Biochemist: How does a 65-residue minibinder grip a site that mixes a glycine-rich loop, offering little but backbone, with greasy and charged side chains? Our target is a bacterial inner membrane protein, or possibly one domain of it.

The target sequence: MFKIAIGGQLNKNEIQDCLIKYGAGKITSDIFTDMDAAMKVKNGSFDYYVGACQSGAGGALAMAYALIGRDKCATIANALAQPSEANISQLIDQGKKAFGFTNDRVENSVKALCTVLLAEK

The starting binder: SVEEEQEMILRIMKKAVRAAKEESGDPKAFVRRFVENMVNDDMPGSPVGSEEFKERLTRELEKLL

A model of the two together, with the target as the first chain:
């Protein structure tokens, strides 16, 4: 069971709906402000932070950079690139905890993230 | 628009700097790394991620220190 804190700036309800749709009953989520979501992951109450923004995904992750640390953050999709399950798997193996994507990539990003998380043993 | 996106990004980064600057022993270095990470790592190929915008972010965020 994975607990995902939804922060970022945009599309929070859509992100949650997609986490339910692709989570196979093994992923739970709550919506927070970006600051609260980052704190929930920093203190260990939630496993991962996800968030969306309109541009470059940087706005989705700014608070996670500041509170969790840049070394634990990664952009998994932006306006020029779709998400990759292989890349996400590698990022999780590297200890990444916060994932950002642009708001036009929400469903694909969440689907790819869920696929990787559900493959964890 | 590009300008509207840049204003939104600046607003978000100001909030993050205010939340985190008290934990930094070197707030100017924190701001500089924060801008570099945001623009270079998360905005490659984005029309909002110009060198001019990096300089603007640095100036505006340093005003909070």
């Amino acid at each position: 069971m994975f607990k995902i804190a939804i922060g970022g700036q945009l599309n929070k309800n859509e992100i949650q709906d997609c986490l339910i749709k692709y989570g196979a009953g093994k992923i739970t989520s709550d919506i927070f402000t970006d600051m609260d979501a980052a704190m929930k992951v920093k203190n260990g109450s939630f496993d991962y932070y996800v968030g969306a923004c309109q541009s470059g995904a940087g706005g989705a992750l700014a608070m996670a950079y500041a509170l969790i640390g840049r070394d634990k953050c990664a952009t998994i999709a932006n306006a020029l690139a779709q998400p990759s399950e292989a890349n996400i798997s590698q990022l999780i193996d590297q200890g990444k905890k916060a994932f950002g994507f642009t708001n036009d990539r929400v469903e694909n990003s969440v689907k790819a993230l869920c696929t990787v998380l559900l493959a964890e043993k | 628009s590009v300008e509207e996106e840049q204003e939104m990004i600046l607003r978000i980064m100001k909030k993050a700097v205010r939340a985190a600057k008290e934990e930094s022993g070197d707030p100017k270095a924190f701001v500089r790394r924060f801008v570099e990470n945001m623009v270079n790592d998360d905005m490659p190929g984005s029309p909002v991620g110009s060198e001019e915008f990096k300089e603007r972010l640095t100036r505006e965020l340093e005003k909070l220190l």

Structural biologist: Every structure and outcome here is predicted, not measured. The starting binder has no reliable placement on the target.

Biochemist: After Ala16→Val/Asn37→Glu in the binder, does binding go down?

Structural biologist: Yes, predicted binding drops. One change sits in each helix, but neither design docks convincingly, so no contacts explain it.

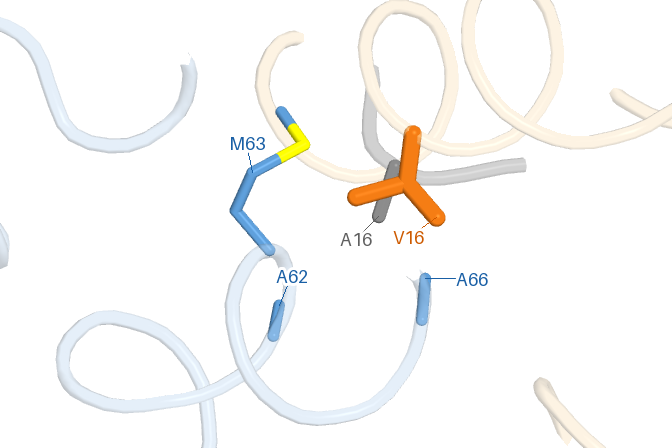
Ala16→Val near target Ala62, Met63 and Ala66, with the old side chain gray, the new orange and target residues blue. Dashes in these pictures mark polar contacts in a single prediction; only those that persist from model to model count as bonds in the text.

Biochemist: With Met43→Asp/Val48→Thr, should we expect improvement?

Structural biologist: No, expect a decline. Two greasy loop residues turn polar, and the binder's placement stays uncertain.

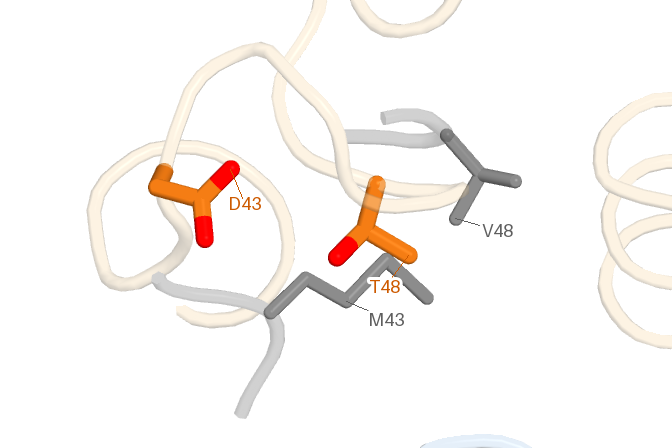
Met43→Asp/Val48→Thr, with the old binder overlaid on the new pose and no target residue nearby.

Biochemist: Is Ala16→Glu/Met43→Val tighter or looser?

Structural biologist: Looser, as modelled. The first helix gains a charge and the loop a branched side chain, with no dependable interface to interpret.

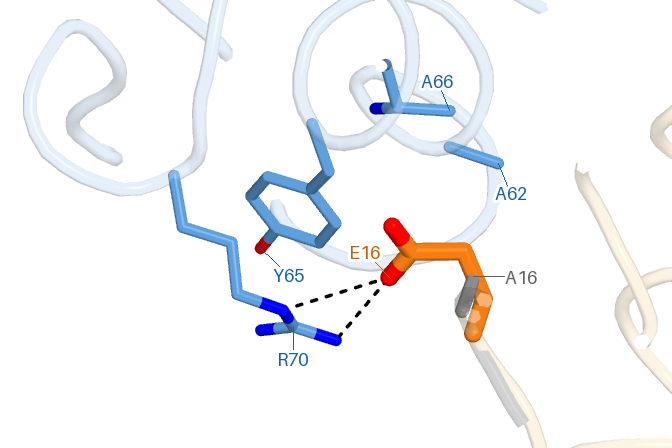
Ala16→Glu near target Tyr65 and Arg70, the old binder overlaid on the new pose.

Biochemist: Would I regret ordering Phe30→Tyr/Phe34→Arg?

Structural biologist: Probably; computed binding worsens. Both second-helix positions become more polar, and the complex remains ill-defined.

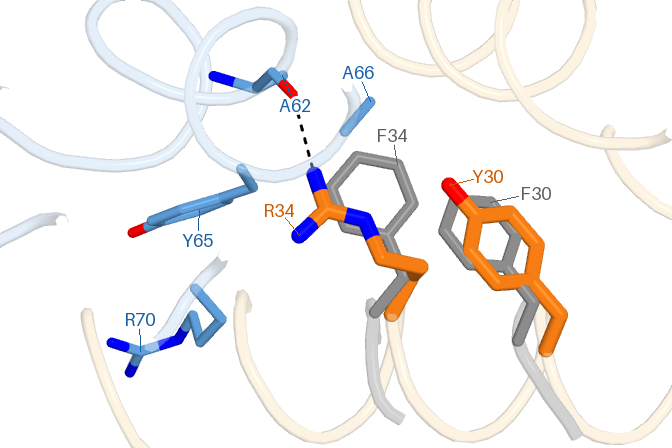
Phe30→Tyr/Phe34→Arg near target Ala62, Tyr65, Ala66 and Arg70.

Biochemist: Does binding fall with Glu5→Asp/Lys15→Leu?

Structural biologist: Yes, it is predicted to fall. Shortening an acid and removing a positive charge on the first helix leaves the docking unresolved.

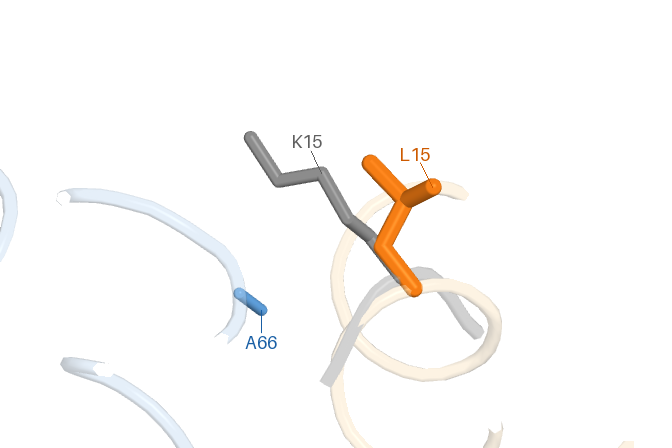
Lys15→Leu near target Ala66, the old binder overlaid on the new pose.

Biochemist: Should Ala16→Leu/Asn37→Ala help?

Structural biologist: No, expect weaker binding. Both helices get greasier without finding a definite seat.

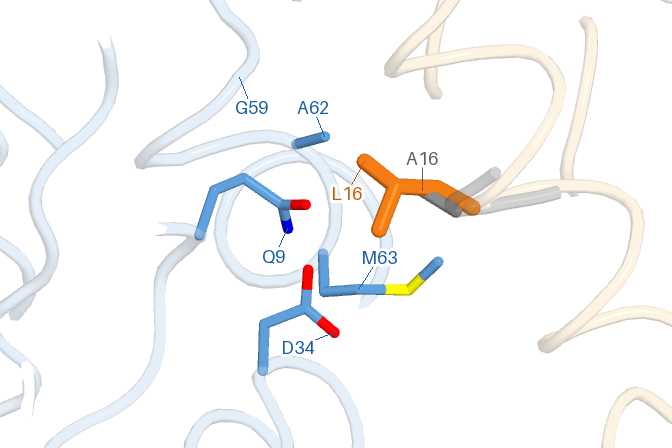
Ala16→Leu near target Ala62 and Met63, the old binder overlaid on the new pose.

Biochemist: Tighter or looser with Ile12→Gln/Ala16→Leu?

Structural biologist: Looser, by prediction. Hydrophobic bulk shifts one turn along the first helix, again without trustworthy contacts. The starting sequence remains the working design.

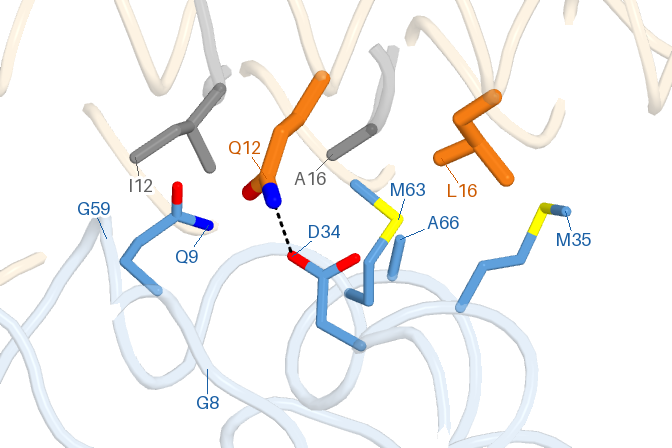
Ile12→Gln/Ala16→Leu near target Gln9, Met35 and Met63.

Biochemist: Is Phe34→Tyr/Asn37→Asp an order I'd regret?

Structural biologist: No, predicted binding improves, and this mutant becomes the working design. The second helix now has a defined seat. Binder Tyr34 lies against target Ala62, Tyr65 and Ala66 and hydrogen-bonds to the Ala62 backbone, something phenylalanine has no hydroxyl for. Binder Asp37 rests against target Tyr65 and forms a salt bridge with Arg70. Both look useful, but this mutant cannot divide the credit.

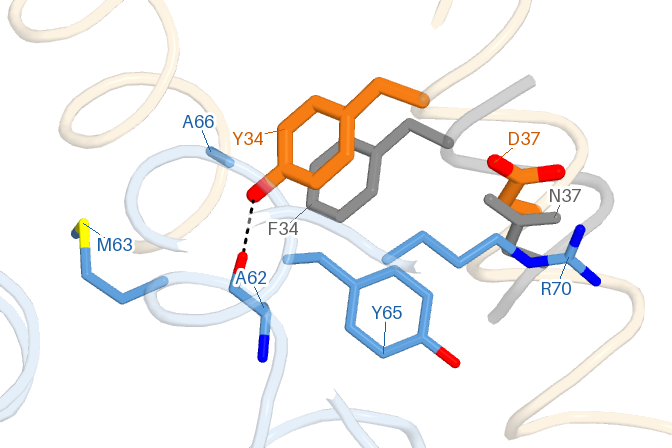
Phe34→Tyr/Asn37→Asp with target Ala62, Tyr65, Ala66 and Arg70.

Biochemist: From there, does Glu23→Val/Met43→Phe lower binding?

Structural biologist: Yes, in the model it does. Binder Glu23, on the first helix, pairs with target Lys42; valine keeps no lasting contact. In the loop, Phe43 reaches target Gly58, where methionine has no steady partner. Binder Glu5 also settles against target Ser55, while Lys15 leaves target Met35. The lost salt bridge may outweigh the gains.

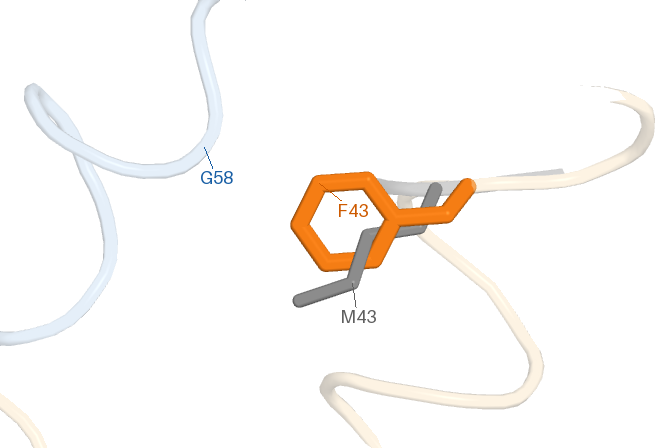
Met43→Phe near target Gly58, the old binder overlaid on the new pose.

Biochemist: Should we expect a gain from Glu5→Lys/Met8→Gln?

Structural biologist: No, expect a steep decline, and the defined placement goes too. On the first helix, Glu5 hydrogen-bonds to target Ser55, whereas Met8 only grazes target Gln9 and Gly59. Disrupting that hydrogen bond is a plausible cause, though not isolated.

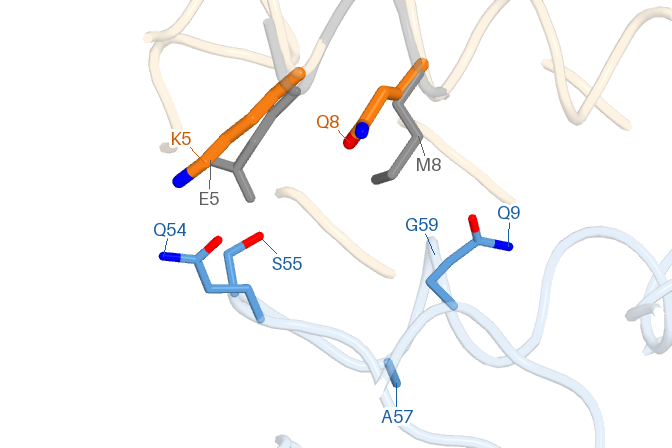
Glu5→Lys/Met8→Gln near target Gln9, Ser55 and Gly59.

Biochemist: Against the working design, is Asp42→Asn/Met43→Gln tighter or looser?

Structural biologist: Much tighter, as computed, so both changes carry forward. Binder Asp42, ending the second helix, presses against target Ala57 and Gly58; asparagine just brushes those and Gly56. Neither residue at 43 holds a contact, but binder Ile12 gains target Met63. Perhaps a neutral amide costs less to strip of water beside this uncharged loop; the contacts alone hardly explain so large a gain.

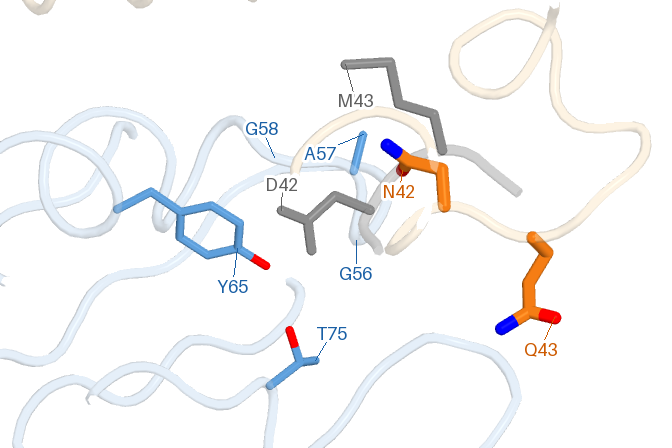
Asp42→Asn/Met43→Gln near target Gly56, Ala57 and Gly58.

Biochemist: Would I be sorry to order Glu5→Thr/Asp41→Trp?

Structural biologist: Probably; predicted binding is far worse, and the docking becomes uncertain. Binder Asp41, on the second helix, hydrogen-bonds to target Tyr65 and pairs with Arg70. Bulky, neutral tryptophan cannot replace that salt bridge, and threonine may be too short to keep Glu5's bond to target Ser55.

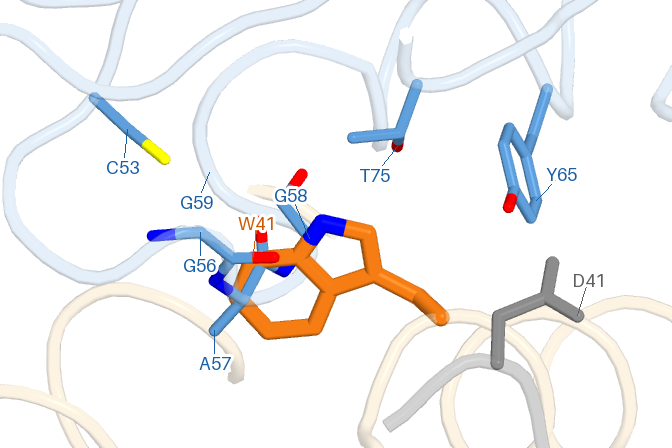
Asp41→Trp near target Gly58, Tyr65 and Thr75, the mutant overlaid on the earlier pose.

Biochemist: Does binding drop after Asp37→Leu/Asp41→Pro?

Structural biologist: Yes, sharply, in a prediction with no settled complex. Both acids facing target Tyr65 and Arg70 disappear, and proline may also distort the binder's helix.

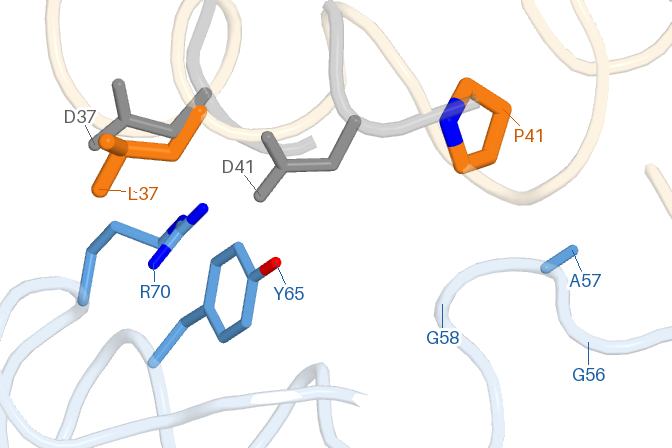
Asp37→Leu/Asp41→Pro near target Tyr65 and Arg70, the mutant overlaid on the earlier pose.

Biochemist: Would Glu5→Trp/Met38→Ile improve things?

Structural biologist: No, expect a large decline and no clear placement. Binder Met38, on the second helix, fits against target Gly58, Ala62 and Tyr65. Branched isoleucine may fit less well than flexible methionine, but the glutamate that bonds to target Ser55 goes too.

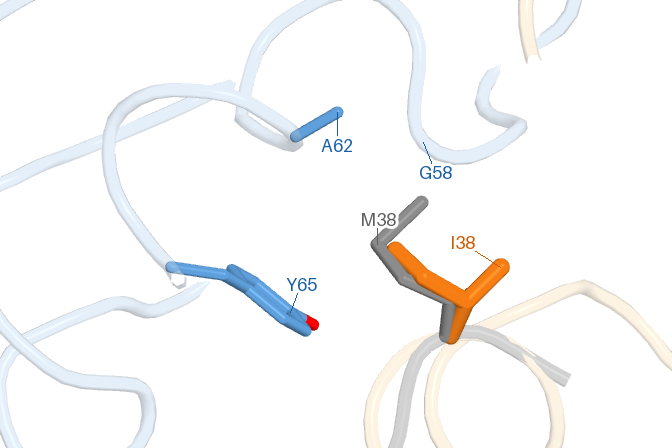
Met38→Ile near target Gly58, Ala62 and Tyr65, the mutant overlaid on the earlier pose.

Biochemist: Does Ile12→Thr/Lys15→Tyr bind more tightly or loosely?

Structural biologist: Far more loosely, by prediction, without a credible docking. Binder Ile12 covers target Gln9, Gly59, Ala62 and Met63, while Lys15 pairs with target Asp34 and lies along Met35 and Met63. The first helix probably misses the greasy surface, the charge or both.

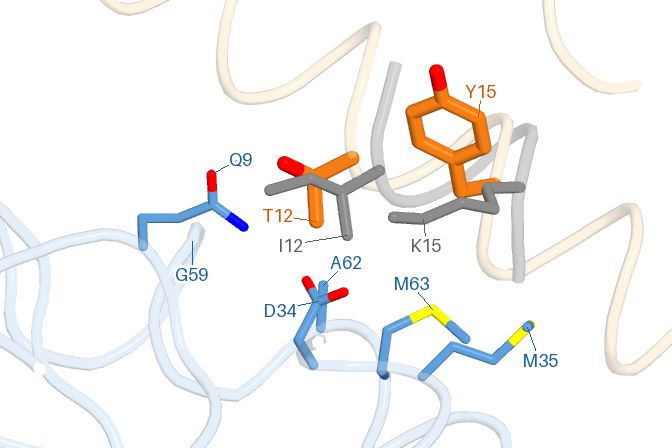
Ile12→Thr/Lys15→Tyr near target Asp34, Met35, Ala62 and Met63.

Biochemist: Would I regret Ile9→Gly/Met38→Tyr?

Structural biologist: Probably; modelled binding is much worse, and the placement is lost. Binder Ile9 only skims target Gly58 and Gly59, but glycine can destabilize a helix. Tyrosine may be too bulky for Met38's place beside target Ala62 and Tyr65.

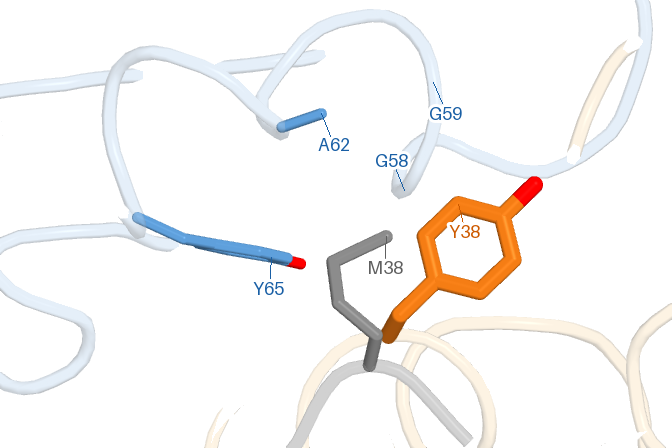
Met38→Tyr near target Gly58, Ala62 and Tyr65.

Biochemist: Does binding go down with Asn42→Gln/Val48→Ala?

Structural biologist: No, predicted binding goes up, making this the working design. The longer amide at binder position 42 still lightly touches target Ala57 and Gly58, trading Gly56 for Ser55. Binder loop position 48 has no lasting contact either way, so the contacts leave the gain unexplained.

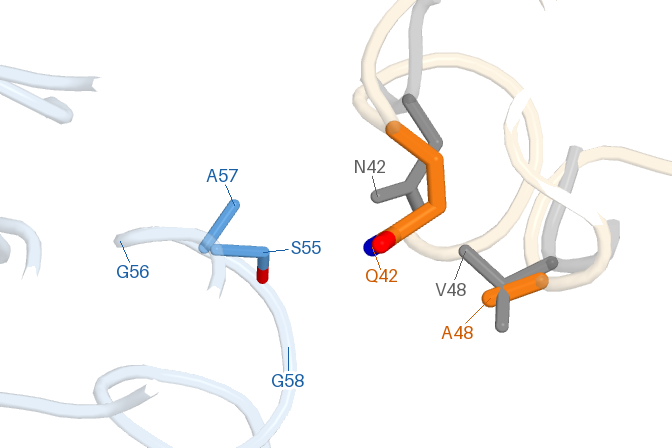
Asn42→Gln/Val48→Ala with target Ser55, Gly56, Ala57 and Gly58.

Biochemist: If we introduce Gln43→Met, should the binder improve?

Structural biologist: Yes, improvement is expected, and the restored methionine stays. Glutamine grazes target Ser55, Asn78 and Ala79, whereas methionine nestles against Ala57, plausibly a better nonpolar match. Binder Asp37 regains its salt bridge to target Arg70, and Glu5 and Gln42 close up against target Ser55 and Gly58 respectively, although Ile12 loses target Met63.

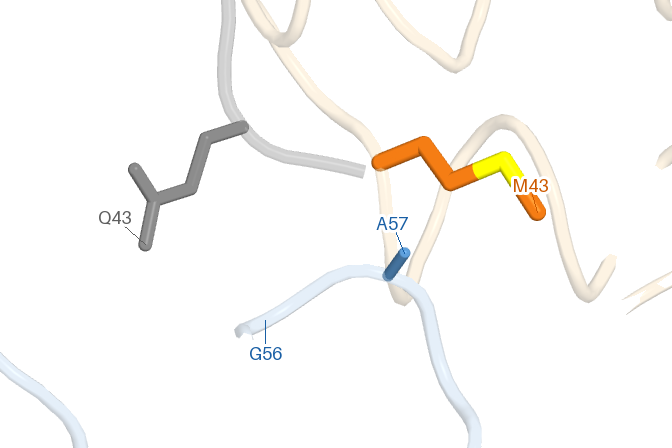
Gln43→Met near target Gly56 and Ala57, the old binder overlaid on the new pose.

Biochemist: Is Asp37→Asn tighter or looser?

Structural biologist: Far looser, as predicted. Asparagine still touches target Arg70 but loses the salt bridge and the Tyr65 contact, and binder Glu5 no longer sits snugly against target Ser55. Since aspartate and asparagine are nearly the same size, charge probably matters here.

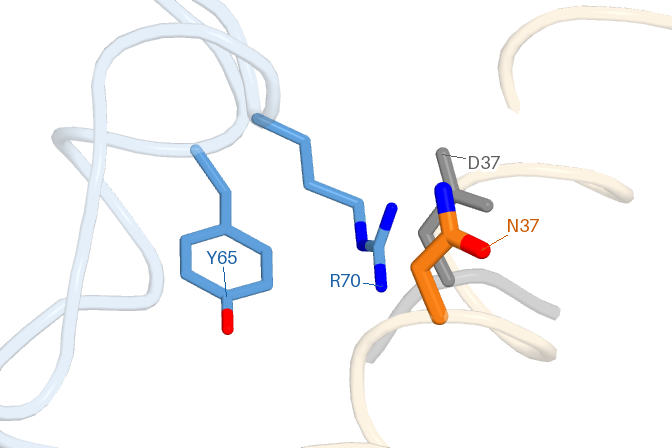
Asp37→Asn with target Tyr65 and Arg70.

Biochemist: Which design comes out best overall?

Structural biologist: The one carrying Phe34→Tyr/Asn37→Asp/Asp42→Gln/Val48→Ala, with a confidently modelled interface and far better predicted binding than the start.

Its sequence: SVEEEQEMILRIMKKAVRAAKEESGDPKAFVRRYVEDMVNDQMPGSPAGSEEFKERLTRELEKLL

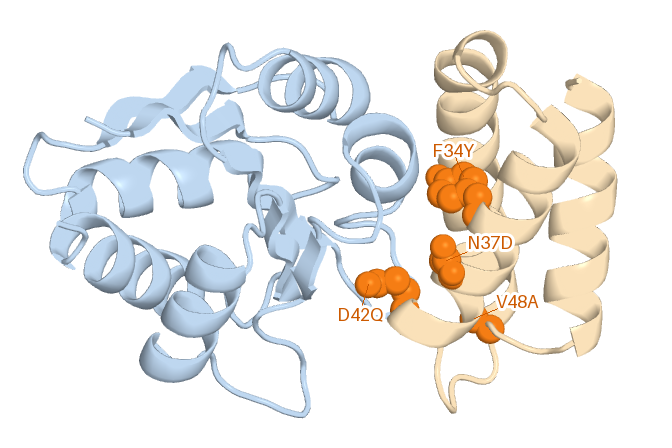
The final complex, target pale blue and binder pale orange, with side chains that differ from the start as orange spheres.

Biochemist: So what does this target want from a binder?

Structural biologist: The predictions favor acids at binder positions 37 and 41, facing target Arg70 and Tyr65, with the cleanest evidence for Asp37. Beside them, they favor tyrosine at 34 to bond to the target's Ala62 backbone, and flexible, greasy methionine at 38. Near the target's glycine-rich loop, they prefer methionine over glutamine at 43 and a neutral amide at 42; in the final model, Gln42 hydrogen-bonds to target Tyr65 and Thr75.

On the binder's first helix, nonpolar Ile9, Ile12, Ala16 and Ala19 cover that loop and target Met63 and Met35, flanked by Glu5 bonding to target Ser55 and Glu23 pairing with target Lys42.

The predictions discourage removing those acids, enlarging Ala16, putting isoleucine or tyrosine at 38, or introducing glycine or proline into the helices. Most of these warnings come from paired changes, so blame on any one position stays tentative.